Researcher: How does a small protein grip a surface where hydrophobic side chains sit among charges of both signs? That is the problem posed by this site on fibrinogen-like protein 1 from Haliotis.

The target sequence, possibly a single domain: MQDCTEGAQTDHYKDFTESSMFHIQPNNAPRTYKVVCNMDGWSPGWTYFLSRSFDRADVNFSRPWAEYKHGFGIFNDQGNFWSGLDMMYHVTNNRPHKMRVFLLFQEEGKLVYRKYIYNDFKVSSESYGYNFTFSSAGSPGVDNNPAIDGMSAFLGSRFSTYDVDNDNDNNGNCANIHQSGWWFTTCDGFNPTGQPQPPSVQYKTSDPTQLSWPHSLNYSPVQIRMFVIAENS

The starting design, a 77-residue minibinder: MQTVDFEHDGVPFRVLYDEETKEFSVSNPEYKVEAYVLEDGEASILIKSNDPSKPTLYVRLKENRDGKFRLVSVTEV

The two are predicted to dock like this:
């Protein structure tokens, strides 16, 4: 299958009861990629790019370029993982995909999912630093609890890791400071691949290694997921 | 009404989901659902003990294509 959306449209995968590891090969790709597909639940056919949550076995996200390129972590619905920039490039350039960011917050003792959608989300090749573009962004429908746009601040930025510093900050290596890889611009911004905190930690701290995303009351997410689905599905 | 059963530290739990109200509850009278969220077939549930010395449980459920929930994980918070 070229992506998880194609796999979800076949009767072969309809009996799967969980998100698990699959192999995909986009038509433009020279090889297969290991990915997590959401093949169960309300809306099957999402190809995961990132999953990180407080309630799972810890995985180190301070990884070199080669591992952010190829992917790392525990590839299942109970795992923390990064799927790989090379896979993200091939999937998003094989056919149009929309990308969903899905965040779990604890806000004053309540659990809230917040989501944001990026239409026609594309990751460029390694020679362009895997930078990304999208055609439009927004919250779906009449969502009373939308996320704030956290991706537009990184438009046009090259991806950075501790061993490949592509950021625009003369005061240091942002990937090393944040202990993660991302499209960092300056080192004082958000860390969407940072360490998730338990629900008892409600507010963004001064700790640059913590998972963070824009929020109107400055809450920190306890979970982030990024996944894509083909727009013509 | 659906149920999802699990055991944590030797204590049996039954989580109930009312498909008409879209609400979660727990049958064990020493516990209650403190908070939950259900979005796109994914549920996150906090189950709190009446005994404040006991940990809150974070429960994850996923809904399959048939609308049936399965247990993903149970974690102490």
């Amino acid at each position: 299958m070229q992506d998880c959306t194609e796999g979800a449209q076949t009767d072969h995968y309809k009996d799967f009861t969980e998100s698990s590891m699959f192999h995909i090969q986009p038509n433009n790709a020279p090889r297969t990629y290991k990915v997590v597909c959401n093949m169960d639940g309300w809306s099957p056919g999402w190809t995961y790019f990132l999953s990180r949550s407080f309630d799972r076995a810890d995985v180190n996200f301070s990884r070199p370029w080669a591992e952010y390129k190829h992917g790392f972590g525990i590839f299942n619905d109970q795992g923390n993982f990064w799927s790989g920039l090379d896979m993200m490039y091939h999937v998003t350039n094989n056919r149009p995909h929309k990308m969903r960011v899905f965040l779990l917050f604890q806000e004053e003792g309540k659990l809230v999912y917040r989501k944001y959608i990026y239409n026609d989300f594309k990751v460029s090749s390694e020679s362009y630093g895997y930078n990304f573009t999208f055609s439009s962004a927004g919250s779906p429908g009449v969502d009373n609890n939308p996320a704030i746009d956290g991706m537009s601040a990184f438009l046009g930025s090259r991806f950075s890791t501790y061993d490949v510093d592509n950021d625009n900050d003369n005061n240091g290596n942002c990937a090393n400071i944040h202990q993660s890889g991302w499209w960092f611009t300056t080192c004082d911004g958000f860390n969407p691949t940072g360490q998730p905190q338990p629900p008892s930690v409600q507010y963004k701290t001064s700790d640059p290694t913590q998972l963070s995303w824009p929020h109107s009351l400055n809450y920190s997410p306890v979970q982030i997921r990024m996944f894509v689905i083909a727009e013509n599905s | 009404m659906q149920t999802v059963d699990f055991e944590h530290d030797g204590v049996p739990f039954r989580v109930l989901y009312d498909e008409e109200t879209k609400e979660f509850s727990v049958s064990n009278p020493e516990y209650k659902v403190e908070a939950y969220v259900l979005e796109d077939g994914e549920a996150s549930i906090l189950i709190k003990s009446n005994d404040p010395s006991k940990p809150t449980l974070y429960v994850r459920l996923k809904e399959n294509r048939d609308g049936k929930f399965r247990l993903v994980s149970v974690t102490e918070v």

Modeller: The binder meets that surface mainly with strands 4 to 7 and their loops. All structures and binding effects here are computed, not measured. Each step mutates the template, meaning the best design so far.

Researcher: Does changing glutamate 42 to aspartate make the binder hold on more tightly?

Modeller: The prediction says yes. On strand 5, the shorter acid keeps the salt bridge to target Arg225 and adds a hydrogen bond and packing with target Tyr113. Its reach seems to suit both partners. Asp42 joins the template.

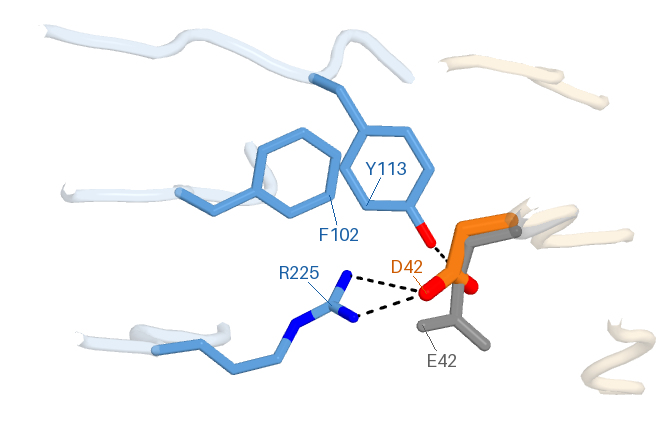
Glutamate 42 (gray) to aspartate (orange), with target Phe102, Tyr113 and Arg225 in blue. Each close-up shows one of several predicted models, with close polar atoms joined by dashes; the description keeps to bonds found in a majority of the models.

Researcher: Would tyrosine 58 to phenylalanine bind less well than the template?

Modeller: Yes, it is predicted to. This strand 6 ring still lies against target Phe54, Asp55 and Leu104, adds target Leu111, and comes with new contacts elsewhere. The missing hydroxyl may matter, but the contacts don't show why.

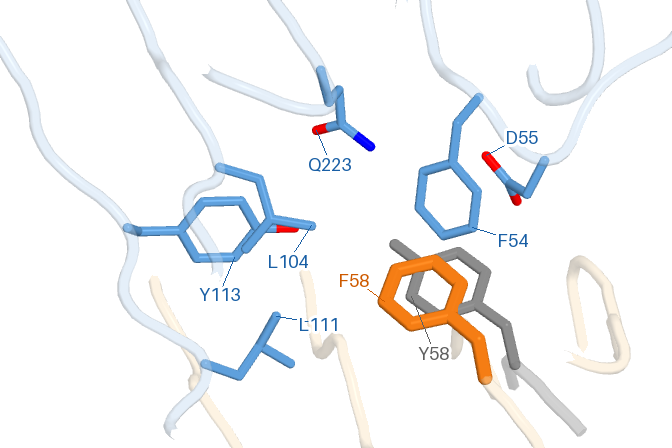
Tyrosine 58 to phenylalanine, with target Phe54, Asp55, Leu104 and Leu111.

Researcher: Where does serine 44 to valine land relative to the template?

Modeller: Far below it in predicted binding. Serine on strand 5 hydrogen-bonds to target Tyr113, whereas valine can only rest against it. The binder shifts, and its Val37 and Glu39 both lose that tyrosine. The small polar side chain probably helps align the sheet.

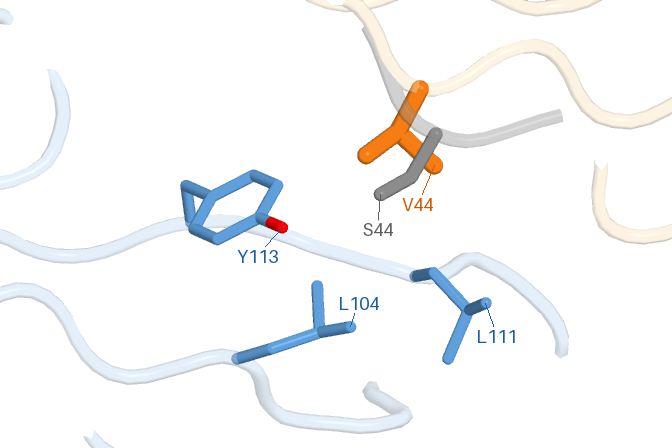
Serine 44 to valine, with target Leu104, Leu111 and Tyr113.

Researcher: I'm tempted to drop aspartate 40 to glutamate. Would I miss a better binder?

Modeller: No, computed binding is about the same. Either acid in this loop pairs with target Arg100 and Lys115, so the extra length appears tolerated. The template keeps aspartate.

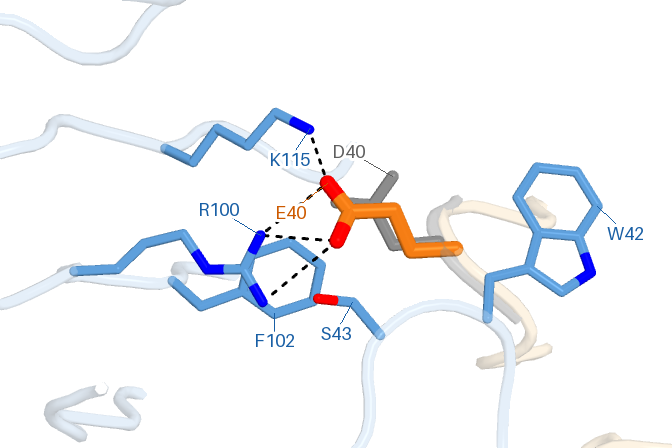
Aspartate 40 to glutamate, with target Trp42, Arg100 and Lys115.

Researcher: What's the likely effect of tyrosine 58 to isoleucine?

Modeller: A large predicted loss in binding. The variant has no reliable placement on the target, so its contacts are unknown. A branched side chain may be a poor substitute for a flat ring against target Phe54 and Leu104.

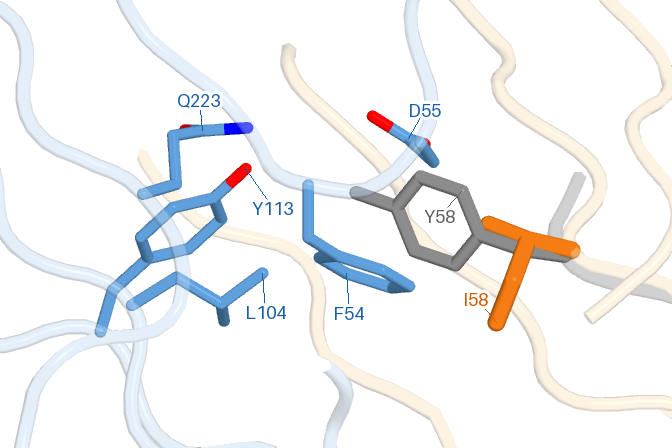
Tyrosine 58 to isoleucine, with target Phe54, Asp55 and Leu104.

Researcher: True or false: combining alanine 35 to tyrosine, glutamate 39 to leucine and lysine 62 to tryptophan weakens binding.

Modeller: True, greatly so in the prediction, and no trustworthy complex emerges. In the template, Ala35 touches target Leu111, Glu39 pairs with target Lys115, and Lys62 with target Asp40 and Asp77. Lost charges or added bulk could be responsible, but the mutations can't be separated.

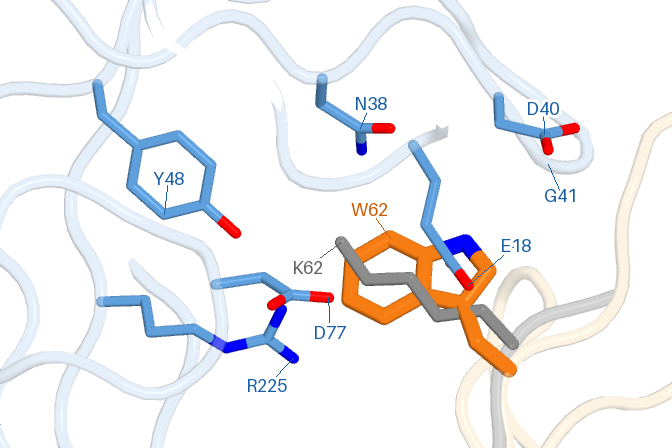
Lysine 62 to tryptophan, with target Asn38, Asp40 and Asp77.

Researcher: Does tyrosine 58 to lysine give a tighter hold?

Modeller: Seemingly not; the predicted grip loosens sharply, leaving the binding position uncertain. A flexible, charged chain replaces the ring beside target Phe54 and Leu104. Since phenylalanine costs less than isoleucine or lysine, an aromatic ring appears important here.

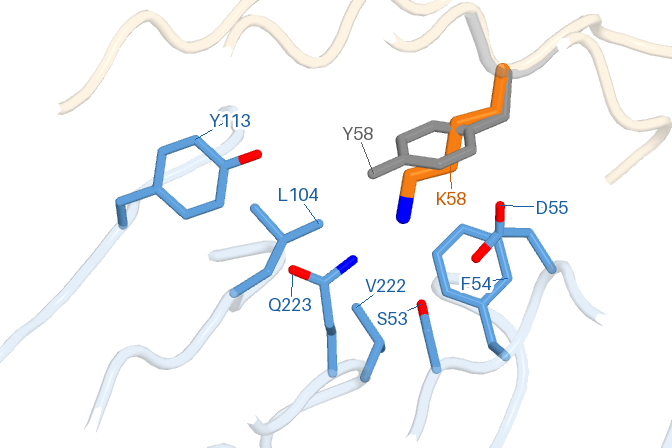
Tyrosine 58 to lysine, overlaid on the template's pose, with target Phe54, Asp55 and Leu104.

Researcher: Would aspartate 40 to asparagine, arginine 70 to lysine and threonine 75 to asparagine together bind less well?

Modeller: Yes, far less well, as modelled. Neutral binder Asn40 only grazes target Arg100 and Lys115. On strand 7, Lys70 fails to keep arginine's salt bridges to target Asp40 and Asp77, while Asn75 gains hydrogen bonds to target Asp55. The lost charge pairs plausibly outweigh that gain.

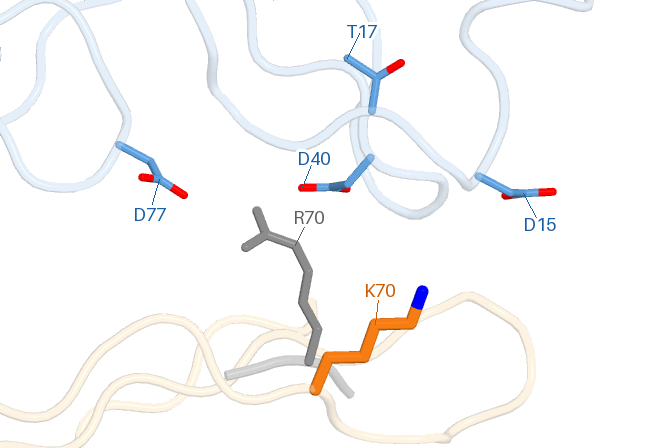
Arginine 70 to lysine, with target Thr17, Asp40 and Asp77.

Researcher: Where does a variant with tyrosine 36 to isoleucine, glutamate 39 to leucine and threonine 75 to arginine land?

Modeller: Far below the template, by prediction, with no dependable bound structure. Binder Tyr36 only brushes target Leu111, and binder Thr75 rests on target Asp55. Leucine can't replace the salt bridge from strand 4 to target Lys115, which makes it a suspect, though it isn't isolated.

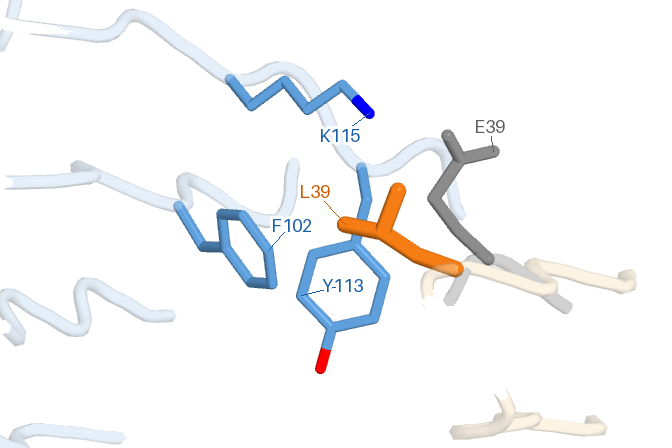
Glutamate 39 to leucine, with target Phe102, Tyr113 and Lys115.

Researcher: Would I miss a better binder by skipping the combination of arginine 60 to aspartate, arginine 70 to proline and valine 72 to alanine?

Modeller: No, expected binding falls steeply, and the docking is unresolved. Binder Arg60 sits near positive target residues, so an acid looks reasonable there. But proline removes the salt bridges at position 70 and may distort strand 7, where Val72 makes a backbone hydrogen bond to target Gln78.

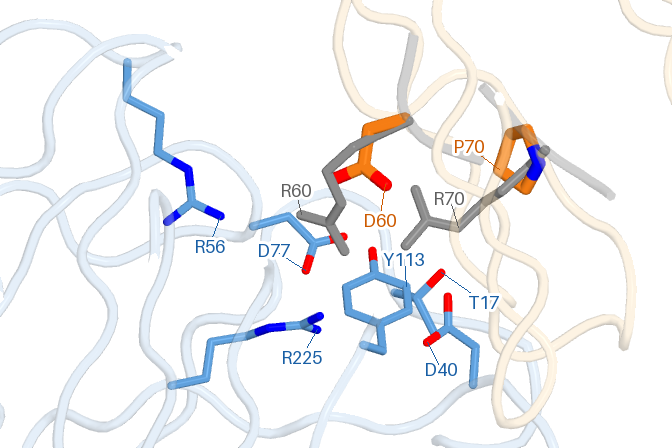
Arginine 60 to aspartate and arginine 70 to proline, overlaid on the template's pose, with target Asp40, Arg56, Asp77 and Arg225.

Researcher: What should I expect from glycine 41 to histidine, arginine 65 to glutamate and serine 73 to glutamine?

Modeller: A large loss in computed binding. Both new loop residues touch target Trp42, and binder Gln73 hydrogen-bonds to target Asp55. However, the binder loses packing with target Phe102, a backbone hydrogen bond to target Gly41, and the bridge from its Arg70 to target Asp77. The new contacts may displace more useful ones.

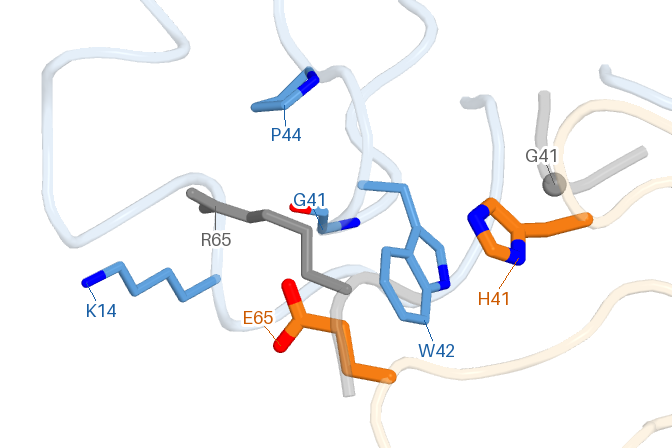
Arginine 65 to glutamate and glycine 41 to histidine, with target Gly41, Trp42 and Pro44.

Researcher: True or false: arginine 65 to methionine binds less tightly than the template.

Modeller: True, by a wide predicted margin. This loop residue moves from target Pro44 to target Gly41. Binder Glu63 loses its backbone hydrogen bond to that glycine, and binder Asp42 its hydrogen bond to target Tyr113, suggesting a disturbance beyond the loop.

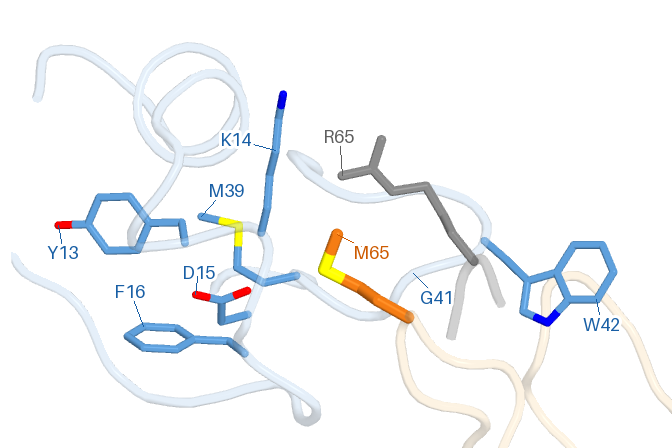
Arginine 65 to methionine, with target Lys14, Gly41 and Trp42.

Researcher: Does arginine 70 to glutamate hold the target more tightly?

Modeller: Seemingly not; the modelled grip is much looser. The salt bridges to target Asp40 and Asp77 give way to an acid near target Glu18. Attraction probably becomes repulsion in this acidic patch.

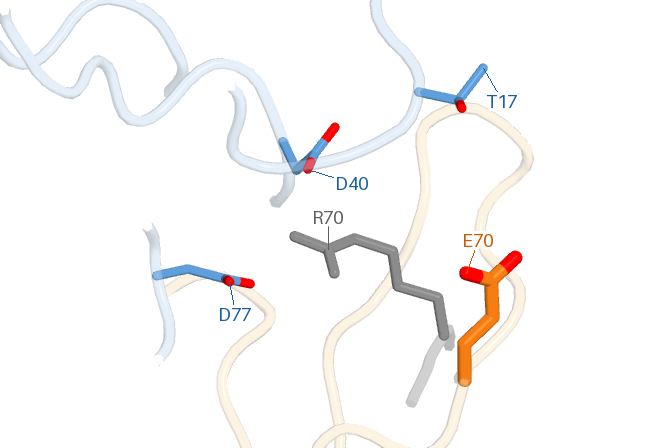
Arginine 70 to glutamate, with target Thr17, Asp40 and Asp77.

Researcher: Would valine 37 to alanine, aspartate 40 to glutamate and glutamate 63 to glutamine together bind less well?

Modeller: No, that variant is predicted to bind better. Ala37 on strand 4 still touches target Leu111 and Tyr113, and binder Glu40 keeps both salt bridges. Gln63 on strand 6 gives up the backbone bond to target Gly41. Binder Ser44 gains packing with target Tyr113, while binder Lys62 trades its bridge to target Asp77 for a hydrogen bond to target Asn38.

A smaller residue 37 may let the sheet settle, but no mutation earns sole credit, and Glu40 alone makes little difference. All three enter the template.

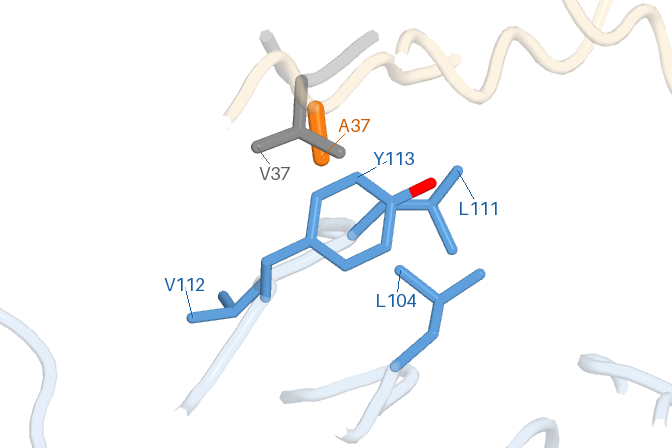
Valine 37 to alanine, with target Leu111, Val112 and Tyr113.

Researcher: Where does arginine 60 to isoleucine land against this template?

Modeller: Below it in predicted binding. Although this strand 6 arginine lies near target Arg56 and Arg225, it hydrogen-bonds to the backbone of target Asp77. Isoleucine merely skims target Asp55, and binder Ser44 loses its packing. Those losses seem to outweigh any relief of repulsion.

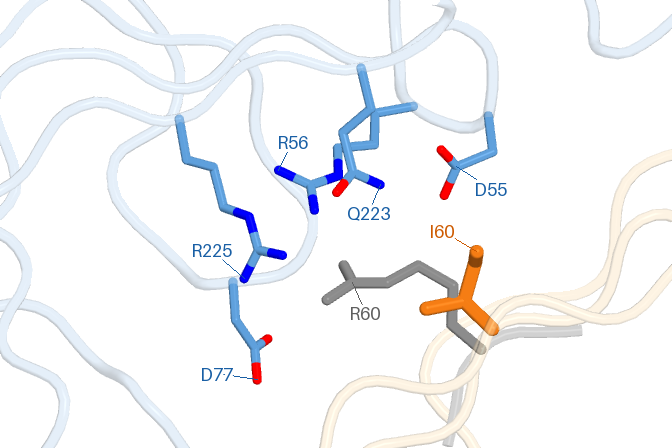
Arginine 60 to isoleucine, with target Asp55, Arg56, Asp77 and Arg225.

Researcher: Suppose I drop the variant with alanine 37 to leucine, glutamate 39 to histidine and serine 73 to aspartate. Am I missing a better binder?

Modeller: No, computed binding declines heavily. Binder Leu37 adds target Val112, but binder Asp73 finds no steady partner. Positions 39 and 40 both lose their bridges to target Lys115, and binder Ser44 lets go of target Tyr113. Crowding, lost charge or both may be responsible.

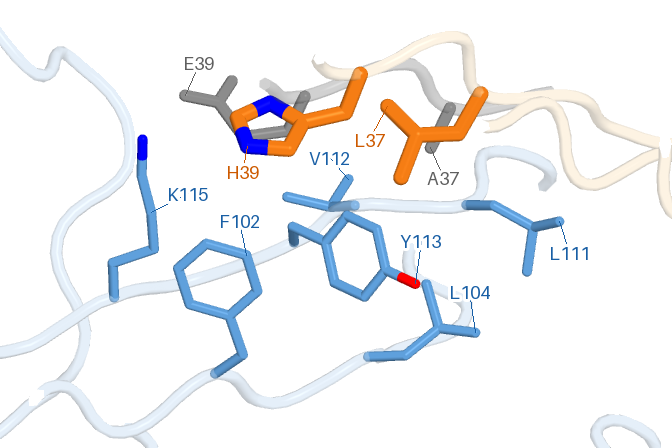
Alanine 37 to leucine and glutamate 39 to histidine, with target Val112, Tyr113 and Lys115.

Researcher: Which design comes out best overall?

Modeller: The one carrying valine 37 to alanine, aspartate 40 to glutamate, glutamate 42 to aspartate and glutamate 63 to glutamine. It is predicted to bind far better than the start, with a confidently modelled interface.

Its sequence: MQTVDFEHDGVPFRVLYDEETKEFSVSNPEYKVEAYALEEGDASILIKSNDPSKPTLYVRLKQNRDGKFRLVSVTEV

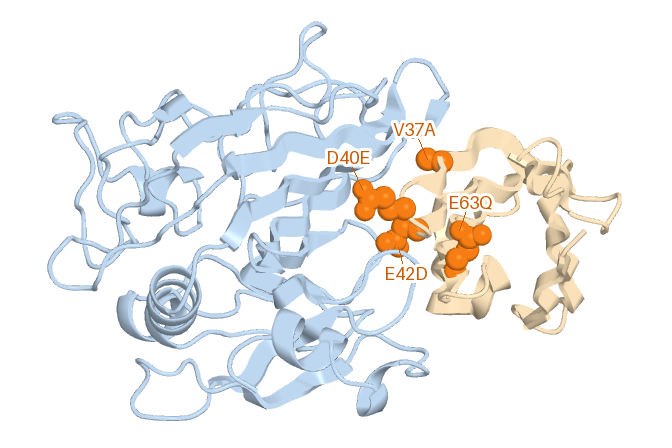
The final complex, with the target pale blue, the binder pale orange and the mutated side chains as orange spheres.

Researcher: So what does this target want from a binder?

Modeller: The predictions favor compact side chains around target Tyr113: binder Ser44 for its hydrogen bond, Asp42 for a short reach to target Arg225, and Ala37, at least alongside its companion mutations. At binder position 58 they favor tyrosine, lying against target Phe54, Asp55 and Leu104.

Around that, they favor matched charges: acids at binder positions 39 and 40 facing the target's Lys115 and Arg100, and binder Lys62 and Arg70 facing its Asp40 and Asp77 patch. Evidence for positions 39 and 62 comes only from combined mutations. Binder Arg60 and Arg65 also look worth keeping.

They argue against reversing the charge at 70, removing the ring at 58, or making these polar positions hydrophobic. Extra packing is a poor trade in these models when it costs hydrogen bonds or salt bridges.